User: The target is a glutaredoxin family protein from Actinomycetes: METERNMTGTSVWTERARVVMLGKPGCHLCEEAWSVITRVTDELGVDRAERSLDEVSEAEREEYWDKIPVTFVDGRRHDFWRVSEERLRSALSS

The starting design is a 64-residue minibinder: SRMYRAIANGYIDLIARLLEEGDRKGARKALRGFQSFLEFVLSRGFSDEELFDKAKAQAEKVFQ

Computed backbone of the complex, before any changes:
Amino acid sequence: METERNMTGTSVWTERARVVMLGKPGCHLCEEAWSVITRVTDELGVDRAERSLDEVSEAEREEYWDKIPVTFVDGRRHDFWRVSEERLRSALSS
Amino acid sequence: SRMYRAIANGYIDLIARLLEEGDRKGARKALRGFQSFLEFVLSRGFSDEELFDKAKAQAEKVFQ
Repeated sequence: METERNMTGTSVWTERARVVMLGKPGCHLCEEAWSVITRVTDELGVDRAERSLDEVSEAEREEYWDKIPVTFVDGRRHDFWRVSEERLRSALSS
Repeated sequence: SRMYRAIANGYIDLIARLLEEGDRKGARKALRGFQSFLEFVLSRGFSDEELFDKAKAQAEKVFQ
């Protein structure tokens, strides 16, 4: 199994950008969450990245498959399924 | 629609009952079905903020 952890105890790809969303192609929940993430990150001028379940290890897939989309902020798990614009803005502004 | 809300509330009640019984494996299995259902209704253009908030709250209990 291929899992590499960062200092926050999550996988290293979670630090690819300030906000990372783990999802999968064709996921409507993911599209909705990504829309919110895009709007907030554009507003605040911070970067974002997307990761697919197809790109992660078997161990990571087993950990997250029933929680997608999962949103990470600064390498820490922030929210799952949906994301609140207000909560995301607050997390990025602290 | 009313049908989507009824089905969703059925999932919420089922998951709550399974958690109360200590059947966490069953609750997680039911949550998997619920997630698939929510994805389906979103694909059909159904959106109900209150329903999704309730669903999210149940999912948080399952993932504790």

Where do they meet?

Expert: Binder helices 2 and 3 cover three target patches: C27 to L29, W65 to I68, and D79 to R82. All structures and binding effects here come from computational prediction, not laboratory measurement.

User: Binder R32, in helix 2, rests against target W65. Will the target be bound less tightly after R32M?

Expert: No, about equally tightly in the prediction, so the start remains the incumbent. Methionine touches target W65 and D66, suggesting that this contact needs no positive charge.

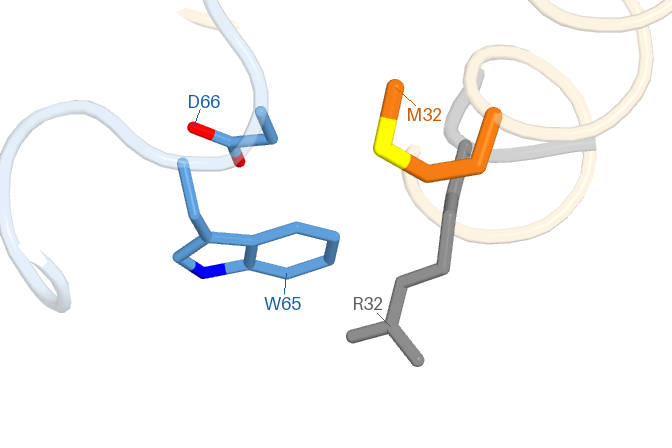
R32M beside target W65 and D66, with the old side chain gray, the new one orange and target residues blue. These views use one predicted model apiece and draw its polar contacts as dashes; the discussion ignores those that don't recur across predictions.

User: Binder F34, also in helix 2, has no steady target contact. Would F34L be worth keeping?

Expert: Yes, predicted binding improves, and this variant becomes the incumbent. Leucine makes no steady contact either, but binder Q35 now meets target D66. The smaller side chain may let the helix settle differently.

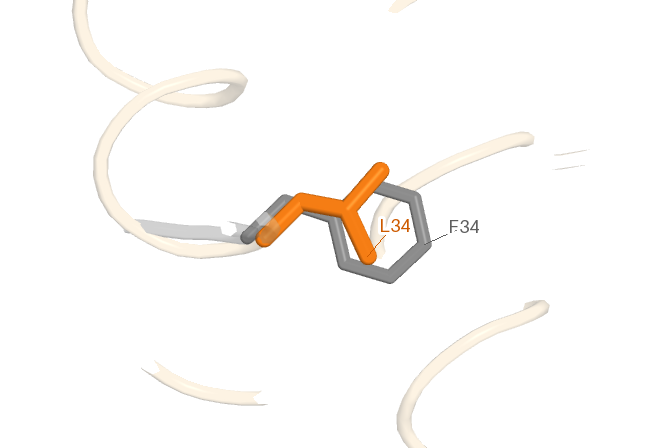
F34L, with no target residue close enough to draw.

User: Binder E39 in helix 2 touches target C27 and H28, hydrogen bonding to H28 and the backbone of H28 and L29. Is the E39D variant predicted to bind more strongly?

Expert: Yes, far more strongly, and it takes over as incumbent. Aspartate keeps those hydrogen bonds and lies against target H28 and L29, while binder R28 gains contacts with target E62 and W65. Carboxylates suit the exposed backbone amides at a helix's start, and the shorter one probably draws the binder closer.

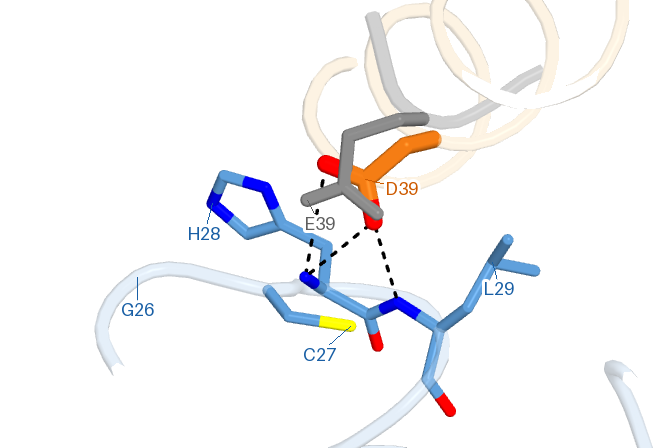
E39D beside target G26, C27, H28 and L29.

User: Binder L34 now touches target W81. Does the reversal L34F weaken or strengthen the grip?

Expert: It greatly weakens the modelled grip, so leucine stays. Phenylalanine loses steady contact with target W81, perhaps because its rigid ring fits this arrangement poorly.

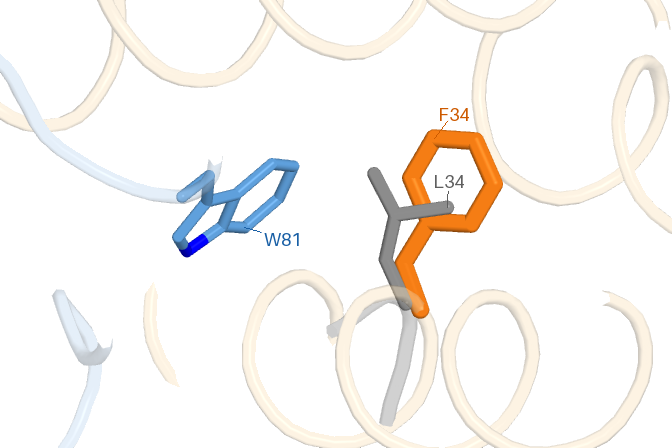
L34F beside target W81.

User: Binder L31 in helix 2 leans on target W81, while binder loop residue S47 has no lasting contact. How would a variant carrying L31V and S47N fare?

Expert: Likely better, and both mutations join the incumbent. Valine still touches target W81, and asparagine hydrogen bonds to target E32 and R82. Those bonds could explain the gain, but neither mutation is tested alone.

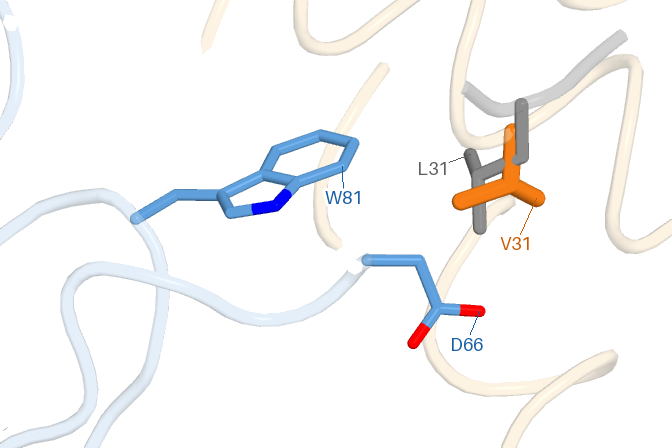
L31V beside target D66 and W81.

User: Binder R28 in helix 2 forms salt bridges with target E62 and D66, and F52 in helix 3 lies against target R82. State how R28E with F52E alters the interaction.

Expert: The predicted interaction is sharply diminished, and the incumbent stands. No reliable bound arrangement emerges. Repulsion from the target's acidic patch and lost aromatic packing are both plausible causes.

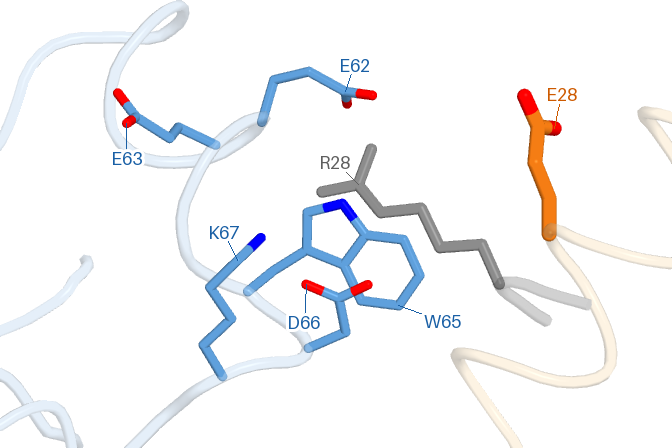
R28E, laid onto the earlier design's pose, near target E62, E63, W65, D66 and K67.

User: Binder L34 touches target W81, and D39 holds the target backbone at H28 and L29. Will binding be less tight after L34R and D39L?

Expert: Yes, it is predicted to be far less tight, so both are dropped. The binder cannot be placed with confidence. Leucine cannot reproduce aspartate's hydrogen bonds, and arginine brings charge to a hydrophobic contact, so either could be responsible.

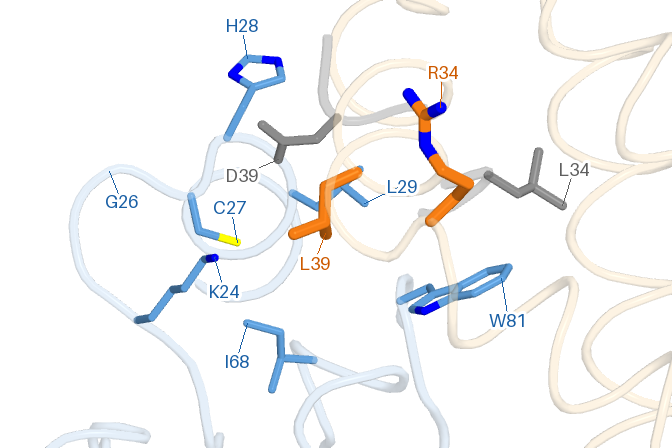
D39L and L34R among target residues including C27, H28, L29, I68 and W81.

User: Binder L38 in helix 2 also sits against target W81. Would L38F be worth adopting?

Expert: No, computed binding declines. Phenylalanine only grazes target W81, and binder N47 loses its hydrogen bond to target E32. The ring may be too bulky to sit as leucine does.

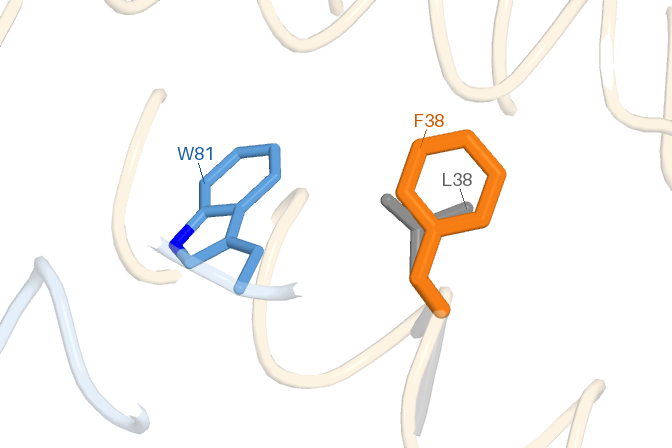
L38F beside target W81.

User: Binder L42 in helix 2 contacts target H28, L29 and E32. Is the L42W variant predicted to bind more strongly?

Expert: No, more weakly, so leucine remains. Tryptophan touches the same residues, but the bond from binder N47 to target E32 again disappears, possibly through crowding.

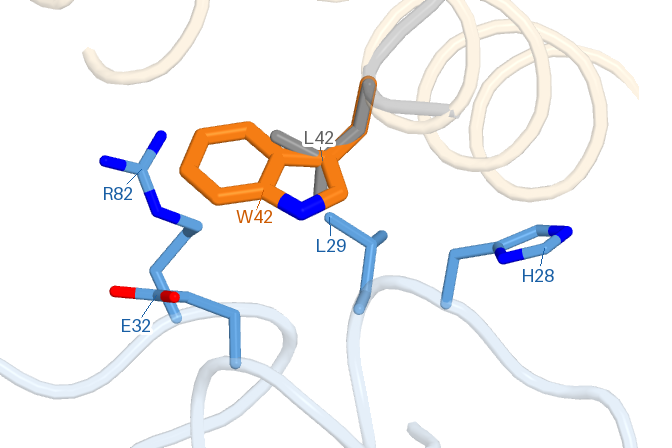
L42W beside target H28, L29, E32 and R82.

User: Binder Q35 in helix 2 hydrogen bonds to the target's I68 backbone and touches its D66 and W81. Binder A59 in helix 3 meets target F80 and W81. Does Q35T with A59M weaken or strengthen the grip?

Expert: It greatly weakens the predicted grip, and neither is kept. Threonine retains only the contact with target W81. Methionine keeps alanine's partners, but binder V31 leaves target W81, and binder E60 approaches the like-charged target D79. The lost backbone bond, the added bulk or both may be to blame.

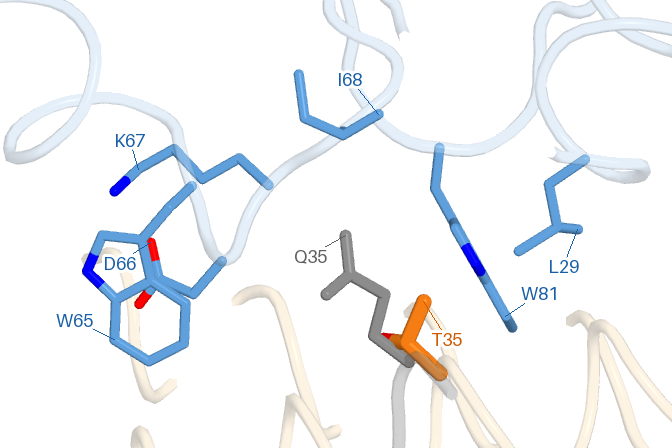
Q35T among target residues including D66, K67, I68 and W81.

User: Binder V31 touches target W81. Binder K56 in helix 3 pairs with target D79, bonds to the F80 backbone and lies along F80 to R82. How would V31W with K56M fare against the incumbent?

Expert: Likely worse, so the incumbent holds. Tryptophan still touches target W81 and bonds to the D66 backbone, while binder R32 gains a salt bridge to D66. Binder R28 loses target E62 and W65, however, and methionine keeps only lysine's packing. Crowding at binder position 31 or lost polar bonds at 56 could outweigh the gains.

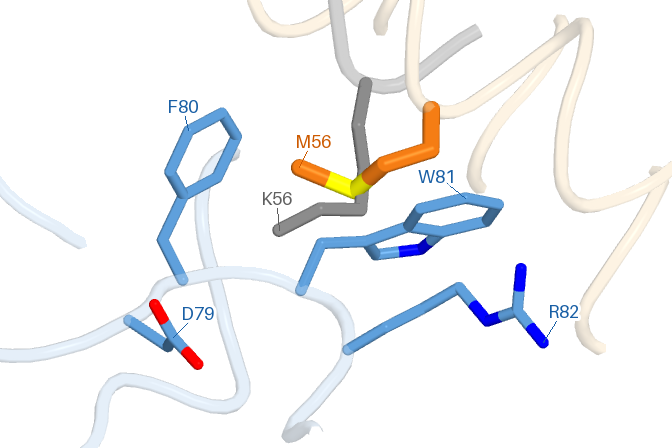
K56M beside target D79, F80, W81 and R82.

User: Binder R28 pairs with target E62 and D66, and D39 bonds to target H28 and L29. State how R28N with D39W alters the interaction.

Expert: The computed interaction is greatly diminished, and both are discarded. There is no trustworthy pose to inspect. Replacing a small carboxylate with a large ring is a plausible cause, though R28N may contribute.

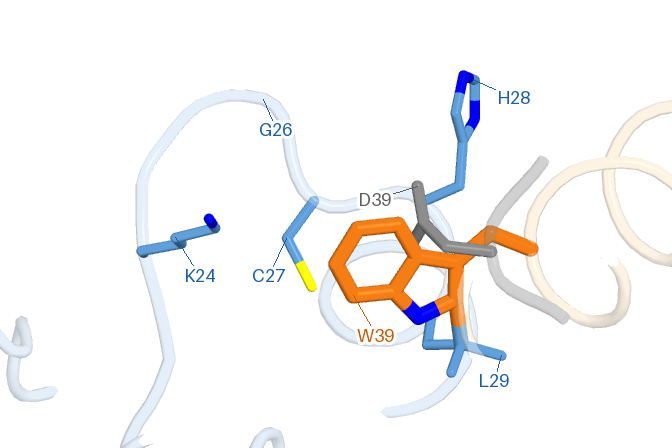
D39W beside target K24, G26, C27, H28 and L29.

User: Binder V31 rests on target W81. Will the target be bound less tightly after V31H alone?

Expert: Yes, far less tightly by prediction, so valine stays. Like tryptophan, histidine touches target W81 and bonds to the D66 backbone, while binder R28 loses target E62 and W65. A ring here may shift the helix unfavorably despite the added bond.

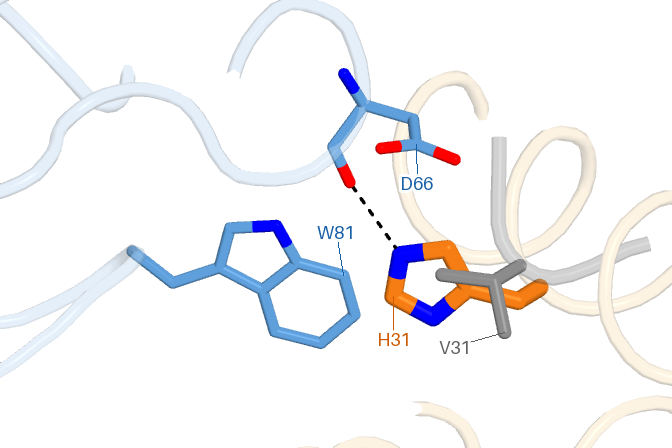
V31H beside target D66 and W81.

User: Binder D39 both touches and hydrogen bonds to target H28 and L29. Would D39P be worth keeping?

Expert: No, predicted binding falls steeply. Proline touches both residues but bonds to neither, and binder L42, S43 and N47 lose contacts too. The missing carboxylate probably matters, and proline may also distort the helix.

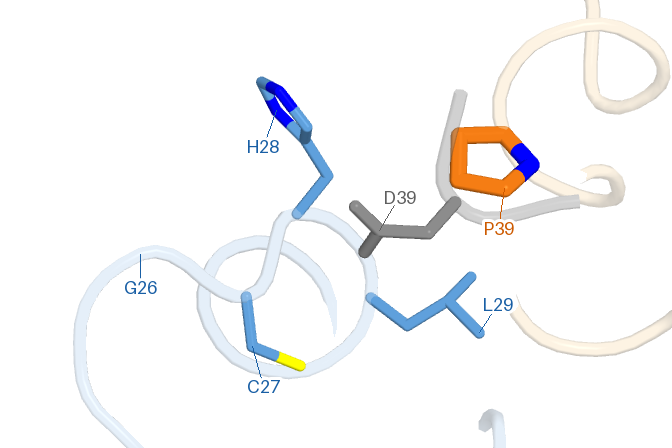
D39P beside target G26, C27, H28 and L29.

User: Binder R28 engages target E62, W65 and D66, close to the positive K67. Is the R28K variant predicted to bind more strongly?

Expert: No, it appears comparable, and the incumbent is retained. Lysine makes no persistent contact, while binder R32 picks up target D66. The arginine's salt bridges may therefore contribute less than their appearance suggests.

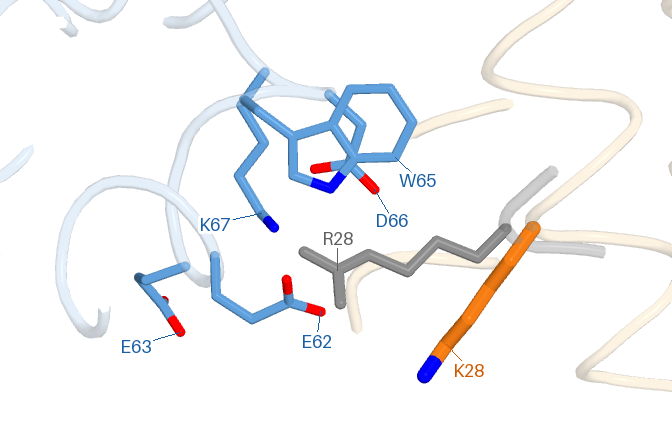
R28K beside target E62, E63, W65, D66 and K67.

User: Binder D39 bonds to target H28 and L29, and F63 in helix 3 nestles against target D66, K67 and F80. Does D39L with F63W weaken or strengthen the grip?

Expert: It severely weakens the expected grip, so neither carries forward. The binder's placement is uncertain. Losing aspartate's hydrogen bonds could suffice, which leaves the effect of F63W unknown.

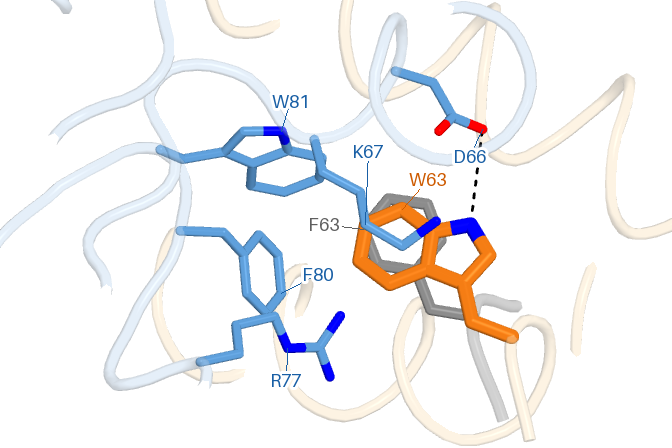
F63W beside target D66, K67, R77, F80 and W81.

User: Which design is best overall?

Expert: The one carrying L31V, F34L, E39D and S47N, which is predicted to bind far better than the start and has a confidently modelled interface: SRMYRAIANGYIDLIARLLEEGDRKGARKAVRGLQSFLDFVLSRGFNDEELFDKAKAQAEKVFQ

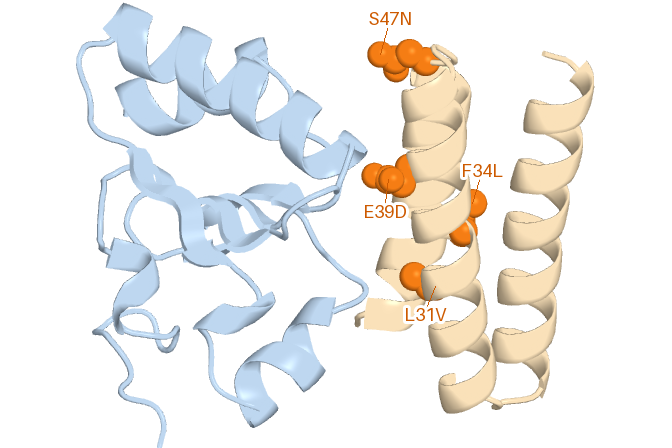
The whole final complex, with the target pale blue, the binder pale orange and side chains that differ from the start as orange spheres.

User: What does this target want from a binder?

Expert: The predictions most clearly favor aspartate at binder position 39, hydrogen bonding to the target backbone at H28 and L29. They also favor aliphatic side chains: binder V31, L34 and L38 around target W81, and L42 against target H28 and L29.

Binder Q35, N47 and K56 supply polar bonds, while F52, A59 and F63 pack along the target's F80 to R82 stretch, though the evidence for these comes from paired mutations. Binder position 28 accepts arginine or lysine, and 32 tolerates methionine in the starting design.

The predictions argue against rings at binder positions 31, 34, 38 and 42, and against lengthening or removing the carboxylate at 39.